Edits to a minibinder against a PRELI/MSF1 domain-containing protein

The target was a PRELI/MSF1 domain-containing protein from Mycosphaerellaceae.

Target sequence: MKFFSSEHQFDYSWEEVSTNNWRKYSQWNDQAEHVLGVDTLSRSIHPETGILRTERLITCHQTAPQWVKRFLGAGDTSYVYEVSYVDPRAKKVTMCSQNMTFSELLSVQETCVYRPGKTQGKTTFEQHAKIIALCGGWQKIKNSIEEFSVERFKANAAKGREGFERVLAISREVFAEERKKRVMAA

Starting binder sequence: MSFKDRLEKILEKYAGGFDDELRDELEELLDEMFDAGPDDEDDVKAFRSVVLILALYLSFLDPFAARQ

Predicted complex (target, then binder):
């Protein structure tokens, strides 16, 4: 198995990040155009802790070449299962995801954590992935598959951060415009 | 030389990273595997491994990071 870990800081408060996390698959995110649908499977608030737990199924479009469809039996859609926890007392968002498509060949488990940064108005983001090749016939090929998967995950992680930065920037512009309208109306 | 051995040599040659030259060699190997057909379990494993690596290169298997 192989691991990926990274840290990033958003120049946005935890309240901004936690509120906008629900928009990361929206049309505001120009890096999420492949997302066809997001289905909420369950949502609950723990009565004693106030922790919001959400399960989602994310459906993605990938235009596969004919050789992929032929050889893997794959369609043009893939599925990811996501569980998230929003803890308002600890100011912590945790998102855990797992690929459902091709999970018998390659397992990718991702954990993302958002916490307040050291300075006001900032958020610390930690990302961890565990990648296991379940095919390949022997360990050397499995290791290579896992290495390629880590490099691909790293590239996609950078795109994901870029997309969420876009969501946060748009949100800040929308709220600034709404505040301007309220001041003008007053 | 078996498809398994050829795949291993290709991966050793390009241990420094995944690029267009590696992709081209894997696509050529895949075409040969397709034309020949699998003869045994090792051929099937080699075939699936090449397809999986190419799918990773073309980003068919992992949009997960874009969900940040």
């Amino acid at each position: 198995m192989k691991f990926f870990s990274s840290e990033h800081q958003f120049d946005y408060s935890w309240e901004e990040v936690s509120t906008n996390n629900w928009r990361k698959y929206s049309q505001w995110n120009d890096q999420a155009e492949h997302v066809l649908g997001v289905d909420t499977l369950s949502r609950s608030i723990h009565p004693e802790t106030g922790i919001l737990r959400t399960e989602r199924l994310i459906t993605c479009h990938q235009t596969a070449p004919q050789w992929v469809k032929r050889f893997l039996g794959a369609g043009d859609t893939s599925y990811v299962y996501e569980v998230s926890y929003v803890d308002p007392r600890a100011k912590k968002v945790t998102m855990c995801s797992q690929n459902m498509t091709f999970s018998e060949l390659l397992s990718v488990q991702e954990t993302c954590v958002y916490r307040p940064g050291k300075t006001q108005g900032k958020t610390t983001f930690e990302q961890h992935a565990k990648i296991i090749a379940l095919c390949g016939g022997w360990q050397k090929i499995k290791n290579s598959i896992e290495e390629f998967s880590v490099e691909r995950f790293k590239a996609n992680a950078a795109k994901g951060r870029e997309g969420f930065e876009r969501v946060l920037a748009i949100s800040r512009e929308v709220f600034a415009e709404e505040r301007k309208k309220r001041v003008m109306a007053a | 030389m078996s498809f398994k051995d050829r795949l291993e040599k290709i991966l050793e040659k390009y241990a420094g990273g995944f690029d267009d030259e590696l992709r081209d060699e894997l696509e050529e190997l895949l075409d040969e595997m397709f034309d020949a057909g699998p003869d045994d379990e090792d051929d099937v494993k080699a075939f699936r491994s090449v397809v999986l690596i190419l799918a990773l290169y073309l980003s068919f298997l992992d949009p997960f990071a874009a969900r940040q």

All structures and binding changes described here were computed predictions rather than laboratory measurements.

The first candidate, F60Q, was predicted to bind about as tightly as the starting design. In the binder's fourth helix, Phe60 had rested against the target's Thr63, Ala64, Pro65 and Val68. Glutamine lost Val68 but hydrogen-bonded to Thr63 and the Ala64 backbone, perhaps offsetting the lost hydrophobic contact. The starting design remained the running best.

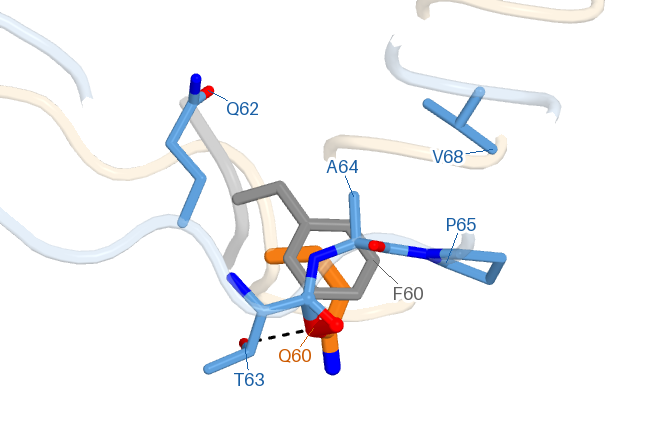
F60Q beside target residues Thr63, Ala64, Pro65 and Val68, with the old side chain gray, the new one orange and the target's residues blue. The close-ups each come from a single predicted structure, whose polar contacts are dashed; some don't hold up in repeat predictions, and the text doesn't count them.

With F60W, the design was expected to be a much stronger binder, and it became the running best. Tryptophan kept the target's Ala64, Pro65 and Val68, left Thr63 and formed a backbone-to-backbone hydrogen bond with Ala64. The larger ring may cover this nonpolar patch better, although the whole pose also shifted.

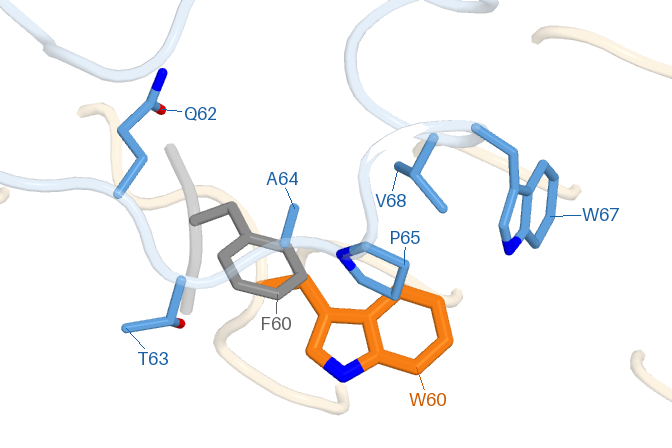
F60W with target residues Ala64, Pro65, Trp67 and Val68.

A65L was predicted to bind more tightly than the running best and was carried forward. Ala65, also in the fourth helix, had touched the target's Cys60 and made a backbone hydrogen bond to His34. Leucine lay against the target's Arg152 and Phe153 instead. This nonpolar packing plausibly outweighed the loss of backbone hydrogen bonds, including that of binder Trp60.

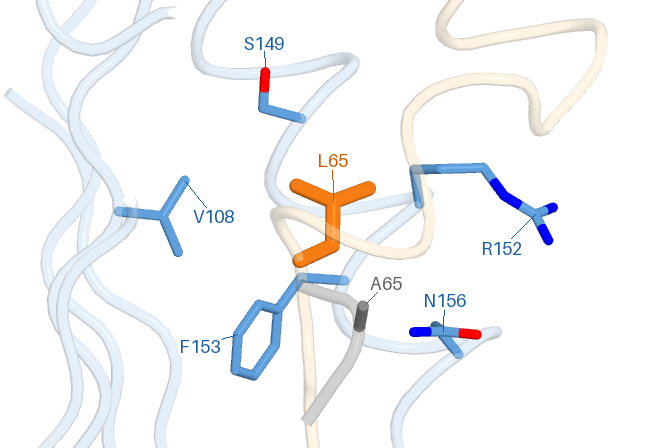
A65L near target residues Arg152 and Phe153, with the old binder laid onto the new pose.

The candidate A55M was expected to be a weaker binder and was set aside. In the third helix, Ala55 had made no lasting contact, whereas methionine reached the target's Val68 and Phe102. However, binder Phe34 lost target Trp67 and binder Val51 lost target Leu72, suggesting that the added bulk disturbed nearby packing.

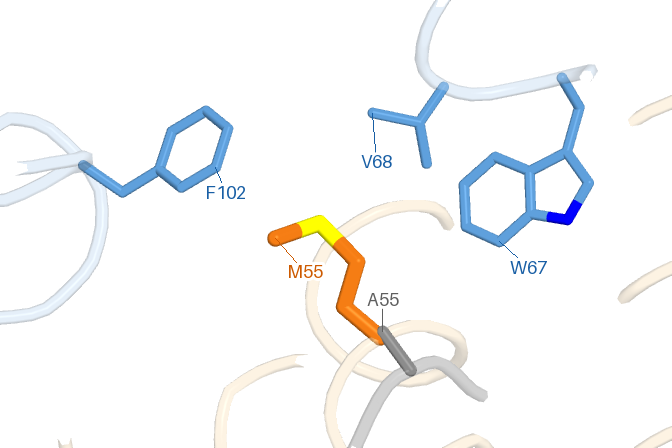
A55M with target residues Trp67, Val68 and Phe102.

Together, E8V, G17Y and K45V were predicted to bind far more weakly and were discarded. Glu8 in the first helix had contacted the target's Ile141, the loop residue Gly17 had grazed its Glu151, and Lys45 in the third helix had lain against its Gly136 and Trp138. The candidate could not be placed reliably on the target, and no single edit could be blamed.

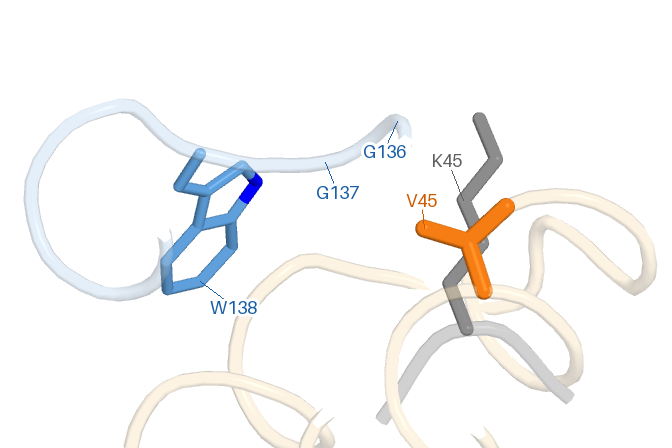
K45V with target residues Gly136, Gly137 and Trp138.

Y14W gave a candidate expected to be a weaker binder, so the running best stood. Neither aromatic residue at this loop position touched the target consistently. Binder Glu12 lost its contact with target Lys140, but the contacts offered no clear explanation.

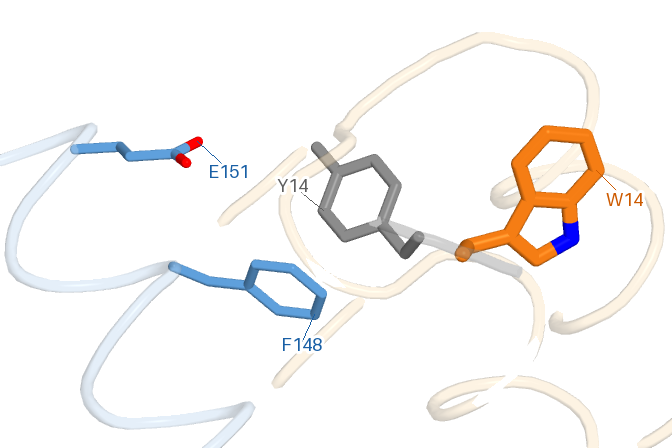
Y14W with target residues Phe148 and Glu151.

The combination of L11H, W60I and D62Y was predicted to bind much more weakly and was dropped. In the first helix, Leu11 had packed against the target's Ser144 and Phe148. In the fourth, Trp60 had covered the target's Ala64, Pro65 and Val68, while Asp62 had formed a salt bridge with its Arg152. No trustworthy pose emerged, and the added polarity, smaller side chain or lost charge could each have contributed.

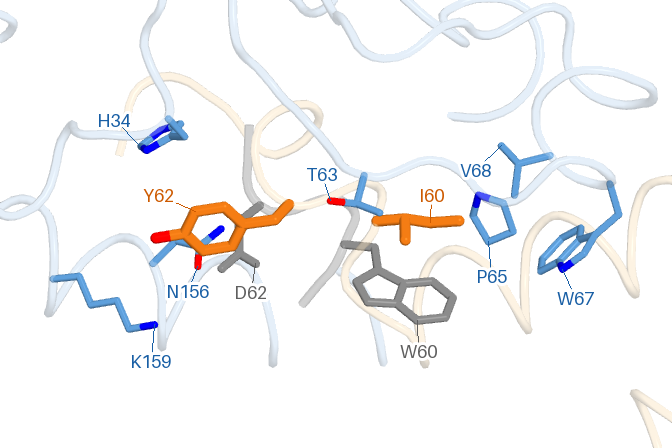
W60I and D62Y with target residues including Pro65, Val68 and Asn156.

A candidate carrying the loop edits S59W, A66Y and Q68E was expected to be a far weaker binder and was not kept. Trp59 packed against the target's Arg152 without the hydrogen bond serine had made. Tyr66 reached the target's His34, Lys159 and Gly160 but lost alanine's contacts with Phe153 and Ala157. Glu68 hydrogen-bonded to the target's Tyr114 yet sat near its Glu82, where like charges could repel. These effects were not separated.

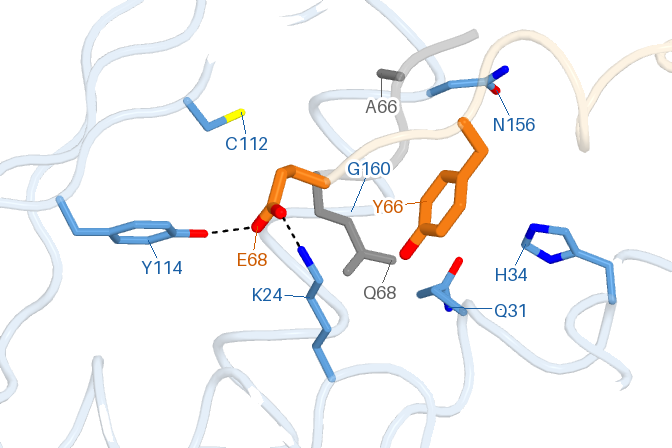
Q68E and A66Y with target residues including His34, Tyr114, Asn156 and Gly160.

S49F was predicted to bind more tightly and became the running best. Ser49, in the third helix, had only brushed the target's Gly136, Ile141 and Ile145. Phenylalanine settled against the target's Cys135, Trp138, Ile141 and Ile145, apparently filling a hydrophobic hollow for which serine was too small and polar.

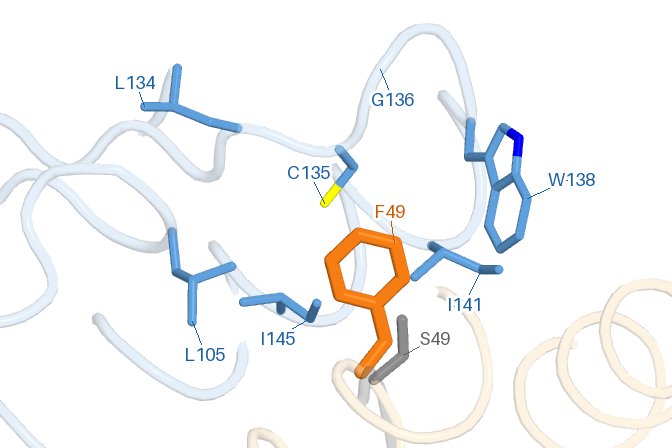
S49F with target residues Cys135, Trp138, Ile141 and Ile145.

Predicted binding was essentially unchanged by Q68R, which was not adopted. The binder's terminal glutamine had hydrogen-bonded to the target's Lys24, Glu82 and Glu110, whereas arginine lay against Tyr25 and Val80. Binder Arg67 lost its own contacts with that pair, so one arginine may simply have stood in for the other.

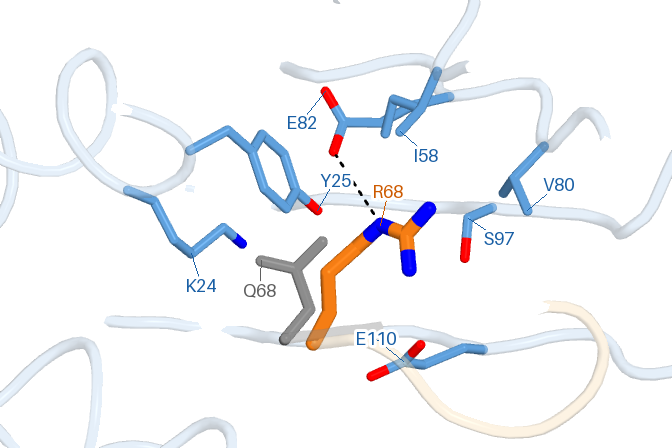
Q68R with target residues Lys24, Tyr25, Val80, Glu82 and Glu110.

With V51I, L56I and F64I, the candidate was expected to be a stronger binder, and all three edits were retained. In the third helix, Ile51 added the target's Phe71 to valine's contacts with Trp67, Val68 and Leu72. Ile56 packed against the target's Phe148 and Arg152, where leucine had made a backbone hydrogen bond to Arg152. In the fourth helix, Ile64 kept only the target's Asn99 and Phe102 from phenylalanine's wider footprint. A closer hydrophobic fit was plausible, though no edit could be credited alone.

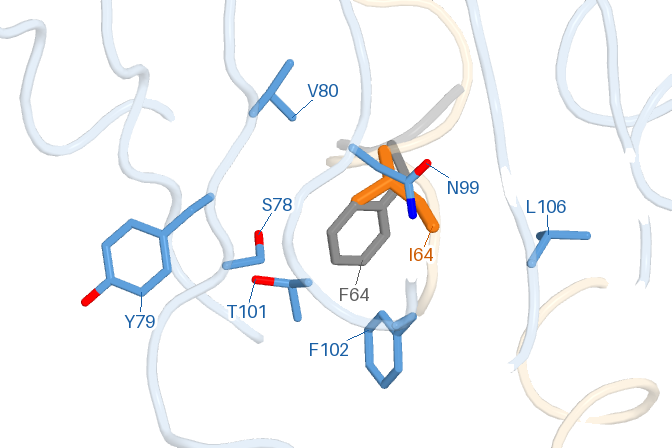
F64I with target residues including Ser78, Asn99, Thr101 and Phe102.

The pair F18V and A66V, both in loops, was predicted to bind far more weakly and was rejected. Val18 still touched the target's Phe148, though with a smaller side chain than phenylalanine. Val66 kept the target's Asn156 but lost Phe153 and Ala157, as tyrosine had. Position 66 may have little room, although it was never edited alone.

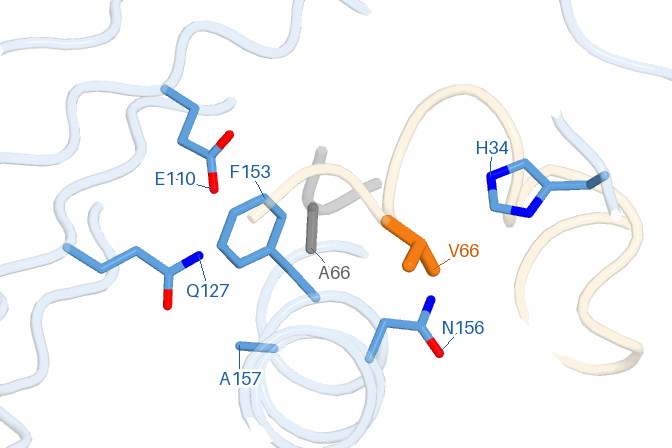
A66V with target residues Phe153, Asn156 and Ala157.

E8H alone was expected to make a much weaker binder, and Glu8 stayed. Both side chains lay against the target's Lys140 and Ile141, so the contacts did not explain the drop. A negative charge near that lysine may have mattered, although Glu8 had shown no salt bridge.

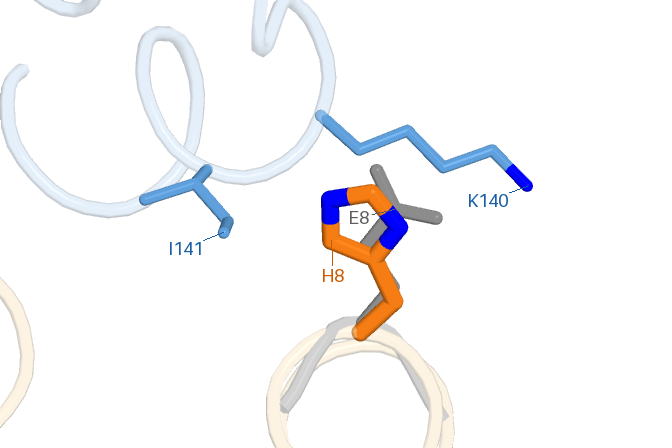
E8H with target residues Lys140 and Ile141.

The I53L candidate was predicted to bind more weakly and was also set aside. Both isomers packed against the target's Ile145 and Phe148 from the third helix, but binder Leu11 lost Phe148 after the edit. Isoleucine's branching may better support this shared hydrophobic cluster.

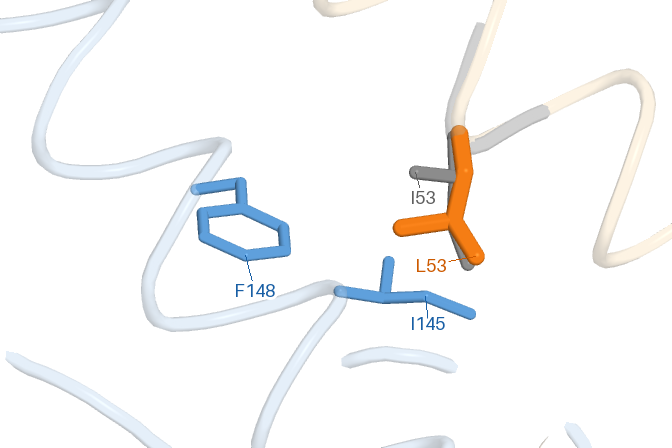
I53L with target residues Ile145 and Phe148.

A15P with Y57S was expected to give a stronger binder and became the running best. Loop position 15 made no persistent target contact before or after. In the third helix, Tyr57 had made none either, and serine only skimmed the target's Phe148. Binder Gln68 regained packing against target Lys24, but direct contacts explained little; an effect on the binder's own conformation was possible.

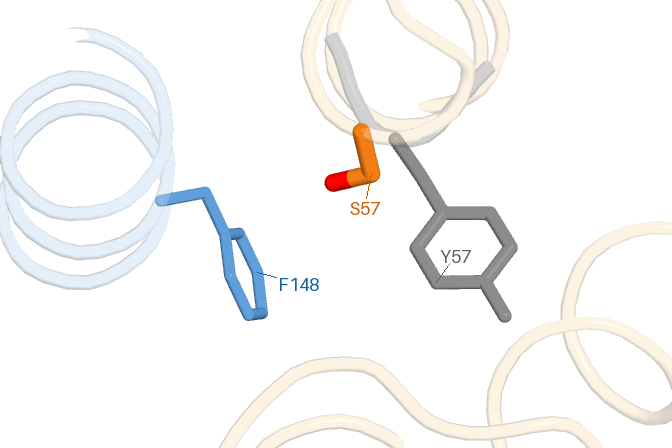
Y57S with target residue Phe148.

D62N was predicted to bind more weakly, leaving the running best in place. Asp62 had formed a salt bridge with the target's Arg152 and a backbone hydrogen bond to Asn156. The neutral asparagine lay instead by the target's His34, His61 and Gln62, and binder Arg67 lost its salt bridge with target Glu110. The negative charge probably helped to position the binder's C-terminal segment.

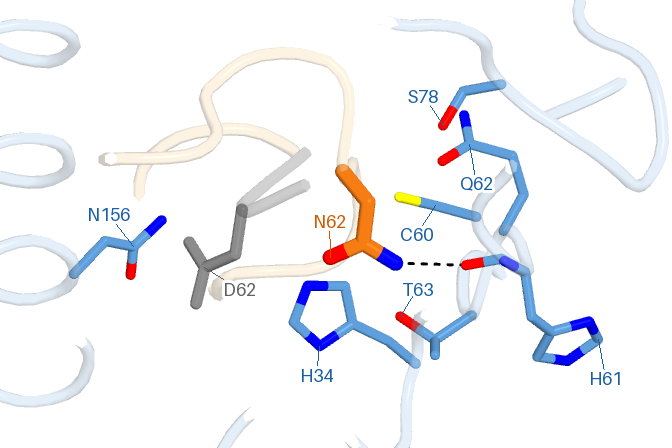
D62N with target residues His34, His61, Gln62 and Asn156.

The best design overall carried A15P, S49F, V51I, L56I, Y57S, F60W, F64I and A65L. It was expected to be a far stronger binder than the starting design, and its interface was modelled with confidence.

Final binder sequence: MSFKDRLEKILEKYPGGFDDELRDELEELLDEMFDAGPDDEDDVKAFRFVILILAISLSWLDPILARQ

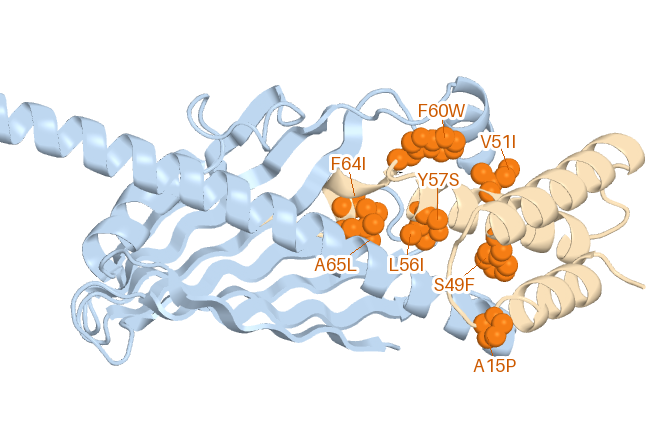
The final complex, with the target pale blue, the binder pale orange and the side chains that differ from the start as orange spheres.

For this target, the predictions favored well-fitted hydrophobic side chains: tryptophan at binder position 60 against the target's Ala64, Pro65 and Val68, phenylalanine at 49 among its Trp138, Ile141 and Ile145, leucine at 65 against its Phe153, and isoleucine at 53 beside its Phe148. Isoleucines at 51, 56 and 64 were favored as a group, as were Pro15 and Ser57. The predictions also favored keeping binder Asp62 near target Arg152 and binder Glu8 near target Lys140, while binder Arg67 paired with target Glu110 in the final model.

They disfavored removing the negative charge at binder positions 8 or 62, enlarging the binder's Ala55 to methionine or Tyr14 to tryptophan, and replacing its Ile53 with leucine. Larger residues at 66, valine at 18 and glutamate at 68 were also suspect, although they were tested only alongside other edits.